Substitutions in an antibody Fv against a Eubacterium cupin domain-containing protein

The target is a cupin domain-containing protein from Eubacterium: MYYTHETEHDYRHGDHGPKYLMMGPKSNFGIVRLRPGDQVSPHHHAVMEENFYILEGQVTITIDGNPHIYAPGDFIHLDSGEVHTLSNPGDLPARFIVVTNPYLDHADKIAND

The starting Fv, with its heavy chain (HC) and light chain (LC) each numbered sequentially, is: VH: QVQLVQSGAEVKKPGSSVKVSCKASGYIFAEHTIHWVRQAPGQGLEWMGWIRPIFDLQQYNEKFKGRVTITADKSTSTAYMELSSLRSEDTAVYYCARLGEEPSYWGQGTTVTVSS VL: DIQMTQSPSSLSASVGDRVTITCKASQNIDDYAAWYQQKPGKAPKSLISSASDLESGVPSRFSGSGSGTDFTLTISSLQPEDFATYFCQQYFVVPRTFGQGTKVEIK

This is the structural model for those sequences.
């Protein structure tokens, strides 16, 4: 059994980016905060799947070139191989849960042209 | 204290194979990815591939795909890199490393010399 | 592959100098940049991850900055033990790639 609380963890960049509540050995569970204007470059994963659950604000997720806006309570599953980006083009911060399986230490990401 | 200890230097002929070992200690070996990186004399660093021992899952740099095999033995906490069809340009120091968002840990390096 | 281009390839400096090394990625790598120090005959040593996160046990005179494509390693006051070769690395995508290195030499 393992217990933690999100306040025991710091965002990687102080006020934004990921903070991981559990890193492996098999799955990764994190919370991500995006400031207004933050984005993640297009990429896909060779093996891992990703699951997103929106906690606060809105997140634009572009999947295989198709953008959609997601709000608190929305759940998004990405299979391996699906090209995606995440952004917060709005004026308020956004937060979401990210769960990846299998956990691969960022060893599995492939850039897209 | 995390340690990665590699096998000793090797001198090989062109066309042969080399297998370098990397014994890990001070952490749970199966739960962390091991990378292989080489450095030719006077050159920069070149990533070869990784293994995640808990899944027995590997990925290779396409440059080496077909010639490199990365394996792990969880019972001995040892990773291996085998490079086949050796050429003179494969002369390098070969490192195993634990890389990621944690502090990196590097083996001491294994010099492989492919005689011309 | 994402190319990491370091500048300068070498520099001469004195103890106490402020040293700046830059690294440019051929594509956006967000903040997935790392910096390593390597002394002759030794394995690389981690200095910085996530562009700006100082590794445990690394002196505070080292700092990193940048995101996207442009990254900087700064040594605020060069010490005798800092004469080495420095490499940047991207770990945003496979294959992981390194810069060509910057040799910091005594003036």
């Amino acid at each position: 059994m393992y217990y933690t609380h999100e306040t025991e963890h710091d965002y990687r960049h102080g006020d934004h980016g990921p903070k991981y509540l559990m890193m492996g050995p098999k799955s990764n569970f994190g919370i991500v905060r995006l400031r207004p204007g933050d984005q993640v470059s297009p990429h896909h994963h060779a093996v891992m799947e990703e699951n997103f659950y929106i906690l606060e604000g809105q997140v634009t997720i572009t999947i295989d070139g198709n953008p959609h806006i997601y709000a608190p309570g929305d759940f998004i599953h990405l299979d391996s191989g699906e090209v995606h980006t995440l952004s917060n083009p709005g004026d308020l911060p956004a937060r979401f849960i990210v769960v990846t399986n299998p956990y691969l230490d960022h060893a599995d990401k492939i850039a897209n042209d | 204290q995390v340690q990665l200890v590699q096998s000793g230097a090797e001198v090989k002929k062109p066309g042969s194979s080399v297998k370098v070992s990397c014994k890990a200690s001070g952490y749970i070996f199966a739960e962390h990815t091991i990378h292989w990186v080489r450095q030719a004399p006077g050159q920069g660093l070149e990533w070869m591939g990784w293994i995640r021992p808990i899944f027995d899952l590997q990925q290779y740099n396409e440059k080496f795909k077909g010639r490199v095999t990365i394996t792990a033995d969880k019972s001995t906490s040892t990773a291996y890199m085998e490079l086949s069809s050796l050429r003179s340009e494969d002369t390098a120091v070969y490192y195993c490393a634990r890389l990621g968002e944690e502090p990196s840990y590097w083996g001491q390096g294994t010099t492989v010399t492919v005689s011309s | 592959d994402i190319q990491m281009t370091q500048s300068p390839s070498s520099l001469s400096a004195s103890v106490g100098d402020r040293v700046t090394i830059t690294c440019k990625a051929s594509q956006n790598i967000d903040d997935y940049a790392a910096w390593y120090q390597q002394k002759p005959g030794k394995a690389p040593k981690s200095l910085i991850s996530s562009a700006s996160d100082l590794e445990s046990g690394v002196p505070s005179r080292f700092s990193g900055s940048g995101s996207g494509t442009d990254f900087t390693l700064t040594i605020s006051s060069l010490q005798p033990e800092d004469f080495a070769t420095y490499f940047c690395q991207q770990y945003f995508v496979v294959p992981r790639t390194f810069g060509q290195g910057t040799k910091v030499e005594i003036k």

Every structure and binding effect described here is predicted by computation, and none is measured.

Is LC Asp53→Pro + LC Tyr91→Asn likely to hurt the interaction? No, predicted binding stays about the same, and the starting design remains the running best. In CDR-L2, proline gives up a marginal contact with target Arg12, and nearby LC Ser50 loses its hydrogen bond to that arginine. In CDR-L3, tyrosine only grazes target His106, as asparagine does His106 and Ala107. Neither original side chain seems to contribute much.

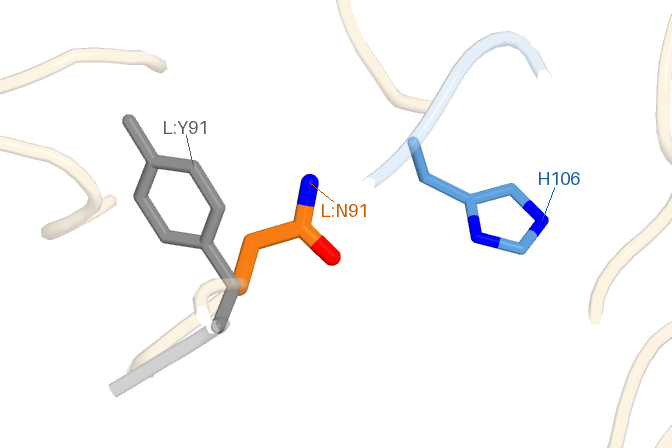
LC Tyr91→Asn is shown beside target His106, with the old side chain gray, the new one orange and the target blue. Each close-up shows one of several predicted models, with close polar atoms joined by dashes; the text follows the consensus of the predictions, so the two can differ.

Does LC Asp30→Phe + LC Val94→His give the target a stronger partner? No, a far weaker one is predicted, and the pair is dropped. Asp30 in CDR-L1 lightly brushes target Gln39, Val40 and Ser41, while Val94 in CDR-L3 makes a backbone-to-backbone hydrogen bond with target Lys109. The variant cannot be placed reliably, so crowding by the new rings is only a guess.

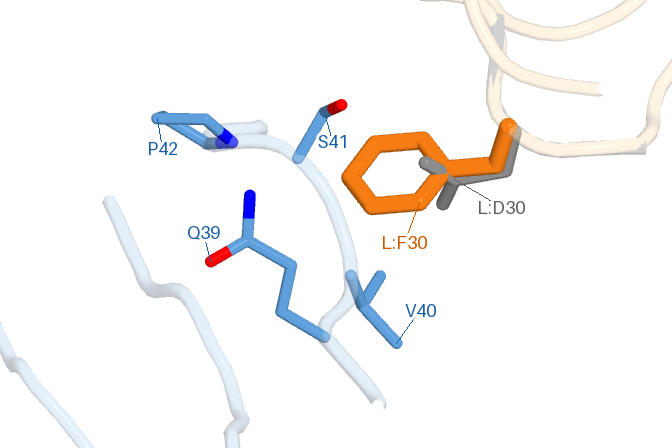
LC Asp30→Phe is overlaid on the earlier design's pose near target Gln39, Val40, Ser41 and Pro42.

Is binding worse or better with HC Gln58→Thr + LC Phe92→Asp? Better, by prediction, and this becomes the running best. In CDR-L3, phenylalanine rests against target Ser41 and Lys109, whereas aspartate forms a salt bridge with Lys109 and a hydrogen bond to His106. HC position 58 in CDR-H2 has no stable contact either way. The charge pairing is therefore the likelier cause, although it is not tested alone.

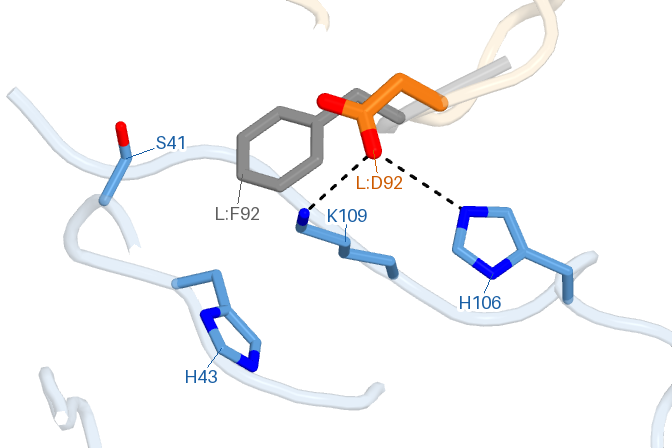
LC Phe92→Asp appears with target Ser41, His43, His106 and Lys109.

Which way does binding move with LC Asp31→Glu + LC Tyr32→Asn? Sharply downward in the prediction, so neither is kept. In the running best, these CDR-L1 residues both lie against target Arg12. Asp31 forms a salt bridge with it and touches target His13, while Tyr32 also meets target His106. Lengthening the acid and removing the ring may spoil that fit, but there is no dependable pose to show it.

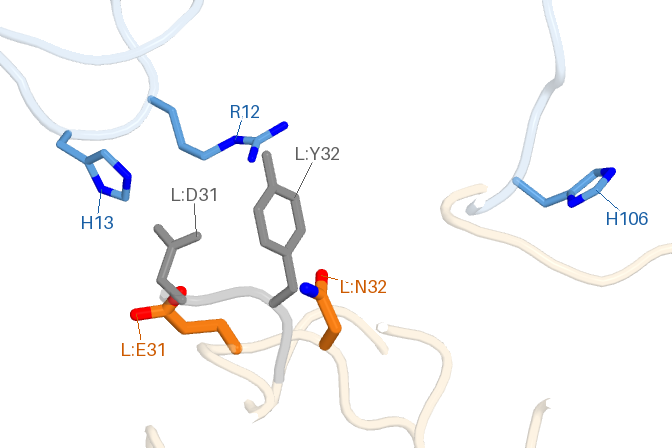
LC Asp31→Glu + LC Tyr32→Asn is drawn with target Arg12, His13 and His106.

Does LC Asp30→Asn + LC Asp92→Arg weaken binding? Yes, it is predicted to do so severely, and the running best stands. Asp30 now hydrogen-bonds to target His13, and Asp92 engages target His106 and Lys109. The variant's placement is uncertain, but removing two acids and setting an arginine near a lysine plausibly turns attraction into repulsion.

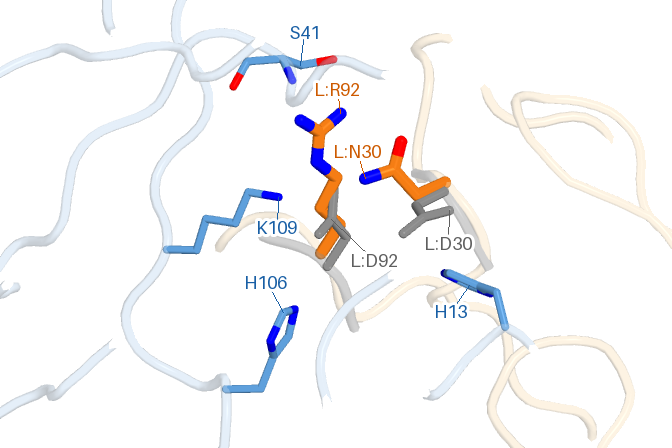
LC Asp30→Asn + LC Asp92→Arg is overlaid on the earlier pose with target His13, Ser41, His106 and Lys109.

Where does HC Thr33→Gly + LC Tyr32→Phe stand relative to the running best? Behind it in predicted binding, so it is set aside. Glycine in CDR-H1 loses threonine's hydrogen bond to target Asp105. Phenylalanine preserves the contacts with target Arg12 and His106, and HC Gln59 gains a hydrogen bond to target Asp108. The cost could come from the emptier, more flexible HC position or from the missing tyrosine hydroxyl.

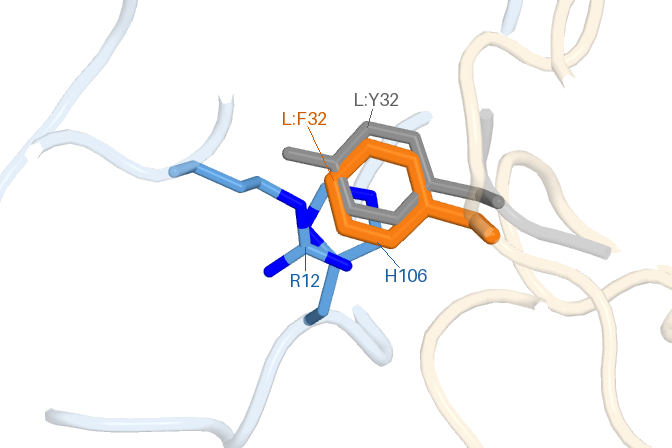
LC Tyr32→Phe is shown with target Arg12 and His106.

Should we expect HC Thr33→Ser + LC Tyr32→Leu to hurt the interaction? Yes, the computed loss is large, and both are discarded. Serine still hydrogen-bonds to target Asp105 and adds a bond to His106, but leucine leaves His106 and scarcely reaches Arg12. That arginine also loses its salt bridge with HC Glu101 and its hydrogen bond with LC Ser50, while HC Trp50 trades packing against target Ala107 for His106. The tyrosine ring may help organize this neighborhood.

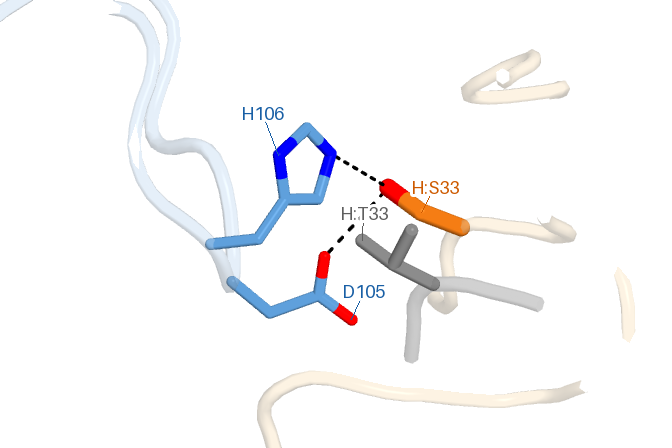
HC Thr33→Ser appears beside target Asp105 and His106.

Would LC Ser50→Asp + LC Asp92→Lys make a stronger partner for the target? No, the modelled partner is much weaker and is not carried forward. Ser50 in CDR-L2 hydrogen-bonds to target Arg12, and Asp92 pairs with target Lys109. No trustworthy pose emerges, but a second positive residue faring badly at position 92 fits repulsion from that lysine. The substitution at position 50 may also contribute.

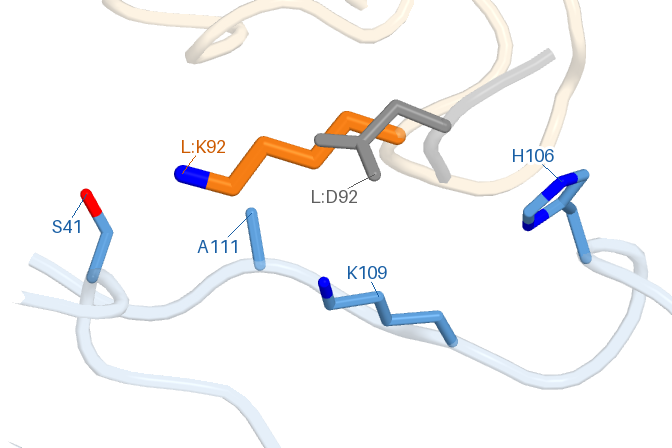
LC Asp92→Lys is drawn with target Ser41, His106, Lys109 and Ala111.

With LC Gln27→Asn + LC Tyr32→Leu, is binding better or worse? It is predicted to be worse, leaving the running best unchanged. Asparagine in CDR-L1 gives up only a glancing contact with target Ala111. Leucine merely skims target Arg12 and His106, and LC Asp92 loses its hydrogen bond to His106. A branched aliphatic side chain seems a poor substitute for a flat ring against these two planar groups.

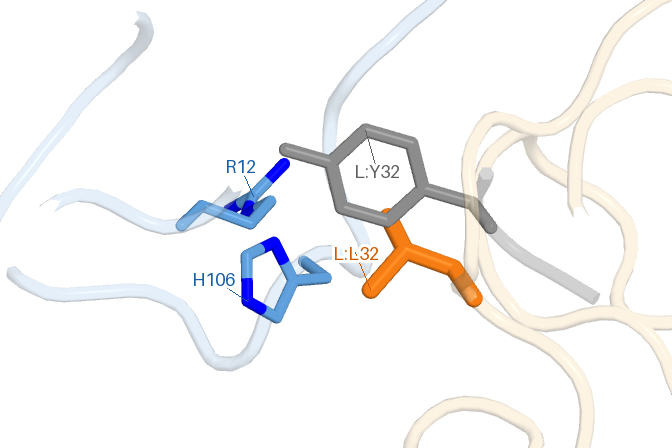
LC Tyr32→Leu is shown beside target Arg12 and His106.

In what direction does HC Glu31→Met + HC Phe55→Val shift binding? Downward, as computed, and the pair is dropped. Position 31 in CDR-H1 touches target Pro25 with either residue. In CDR-H2, phenylalanine spans target Lys26 and Pro102, whereas valine reaches only Pro102. That lost coverage may outweigh new contacts elsewhere, including HC Leu57 against target Pro102 and LC Val94 against target Ala107.

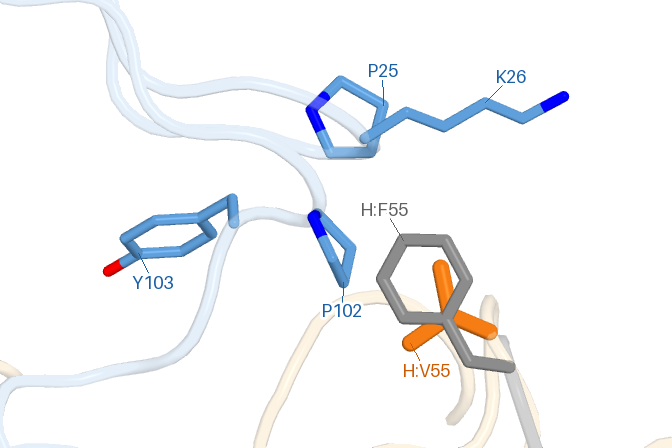
HC Phe55→Val appears with target Pro25, Lys26, Pro102 and Tyr103.

Is binding weakened by LC Asp30→Glu + LC Ser50→Asn? Yes, the prediction is weaker, so neither stays. The longer glutamate exchanges a hydrogen bond to target His13 for a salt bridge with Lys109. Asparagine keeps the hydrogen bond to target Arg12 and adds packing against it. These contacts look reasonable and do not explain the decline.

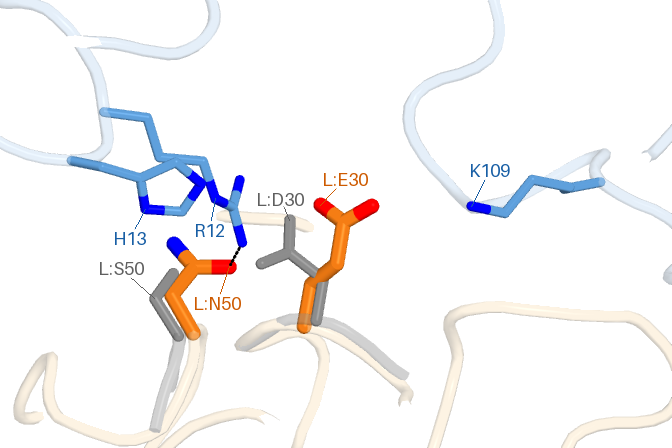
LC Asp30→Glu + LC Ser50→Asn is drawn with target Arg12, His13 and Lys109.

How does LC Asp30→Glu + LC Tyr32→Lys compare with the running best? It falls behind in modelled binding and is set aside. Glutamate again swaps target His13 for Lys109. The new lysine holds neither target Arg12 nor His106, and LC Asp92 loses its bond to His106. A flexible positive side chain probably suits this spot beside an arginine poorly.

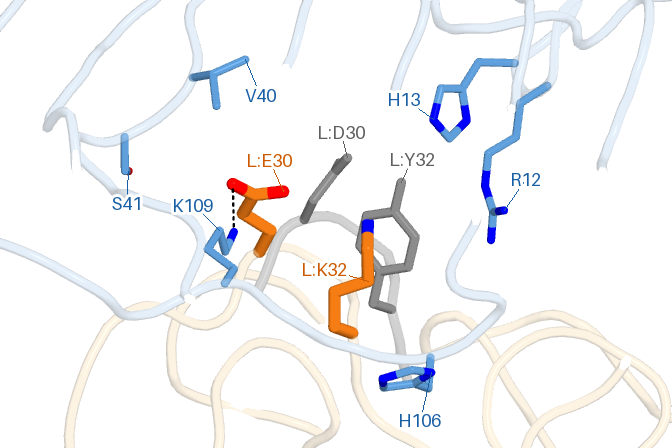
LC Asp30→Glu + LC Tyr32→Lys appears with target Arg12, His13, Val40, Ser41, His106 and Lys109.

Is LC Val94→Leu + LC Arg96→Trp likely to harm the interaction? No, it is predicted to help greatly, and both CDR-L3 substitutions join the running best. Leucine keeps the backbone hydrogen bond with target Lys109 and adds packing against Ala107 and Asp108. Arginine only brushes target Asp105, His106 and Ala107, whereas tryptophan settles against Ala107. Better nonpolar coverage of this loop probably explains the gain, even though HC Glu101 loses its salt bridge to target Arg12. This round cannot divide the credit.

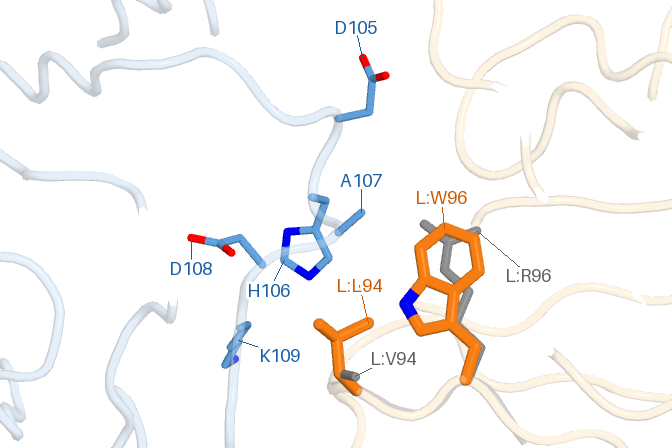
LC Val94→Leu + LC Arg96→Trp is shown along target Asp105 through Lys109.

Does the target get a stronger partner from HC Ile54→Thr + LC Tyr32→Gln? No, a far weaker one is expected, and the running best holds. Threonine in CDR-H2 loses isoleucine's contacts with target Pro25 and Lys26, while glutamine leaves target His106 and hardly meets Arg12. HC Trp50 also lets go of target Ala107, and HC Arg52 loses its salt bridge to target Asp105. Lost packing at either substituted site could be responsible.

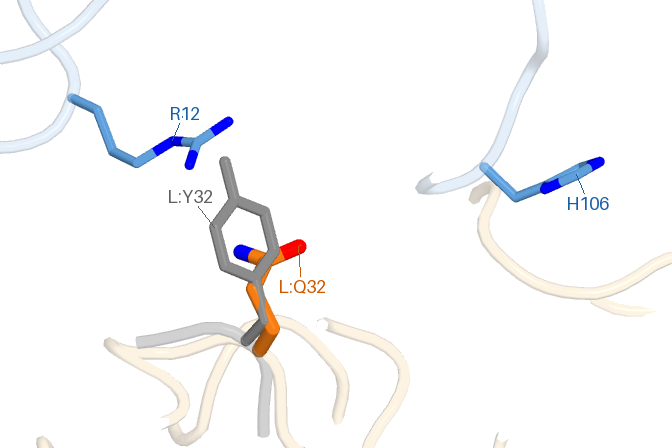
LC Tyr32→Gln is drawn beside target Arg12 and His106.

Does binding get worse or better with HC Thr33→Leu + HC Leu57→Ile? Better, according to the prediction, and both are kept. Leucine at position 33 replaces a hydrogen bond to target Asp105 with packing against Leu104, while isoleucine in CDR-H2 maintains the contact with target Val47. HC Glu101 regains its salt bridge to target Arg12, although HC Arg52 loses its own to Asp105. Hydrophobic contact with Leu104 may repay the lost polar bonds, but neither substitution is isolated.

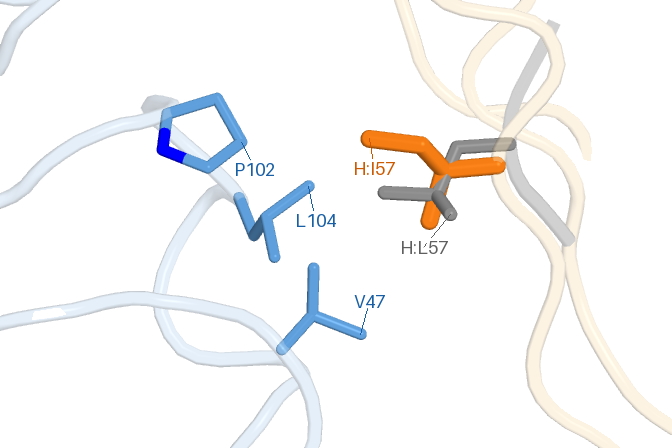
HC Leu57→Ile appears with target Val47, Pro102 and Leu104.

The overall best design carries HC Thr33→Leu + HC Leu57→Ile + HC Gln58→Thr + LC Phe92→Asp + LC Val94→Leu + LC Arg96→Trp, and is predicted to bind far better than the start, with a confidently modelled interface.

Its sequence is: VH: QVQLVQSGAEVKKPGSSVKVSCKASGYIFAEHLIHWVRQAPGQGLEWMGWIRPIFDITQYNEKFKGRVTITADKSTSTAYMELSSLRSEDTAVYYCARLGEEPSYWGQGTTVTVSS VL: DIQMTQSPSSLSASVGDRVTITCKASQNIDDYAAWYQQKPGKAPKSLISSASDLESGVPSRFSGSGSGTDFTLTISSLQPEDFATYFCQQYDVLPWTFGQGTKVEIK

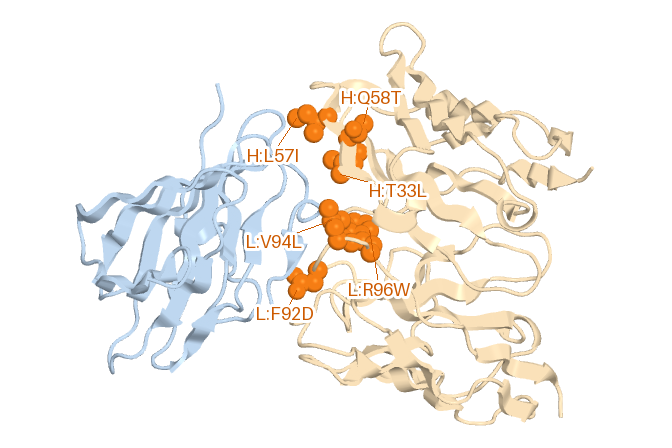
The whole complex shows the target in pale blue and the binder in pale orange, with side chains that differ from the start as orange spheres.

What, then, does this target want? The predictions favor nonpolar coverage of its loop from Pro102 to Asp108. HC Leu33 and Trp50 cover target Leu104, while HC Trp50, LC Leu94 and LC Trp96 gather around target Ala107. HC Ile54, Phe55 and Ile57 extend the packing across target Pro25, Lys26, Pro102 and Val47. Hydrogen bonds from HC Trp50, HC Arg52 and the LC Leu94 backbone hold the target's main chain.

Around the target's basic residues and histidines, the predictions favor acids and a ring: LC Asp92 for Lys109 and His106, LC Asp30 for His13, LC Asp31 and HC Glu101 for Arg12 with help from LC Ser50, and LC Tyr32 against both Arg12 and His106. They disfavor positive charge at LC 92, every tested replacement of LC Tyr32 or LC Asp30, and smaller side chains at HC 33, 54 and 55. Because the substitutions all come in pairs, each preference is an inference, best supported where the same pattern recurs with different partners.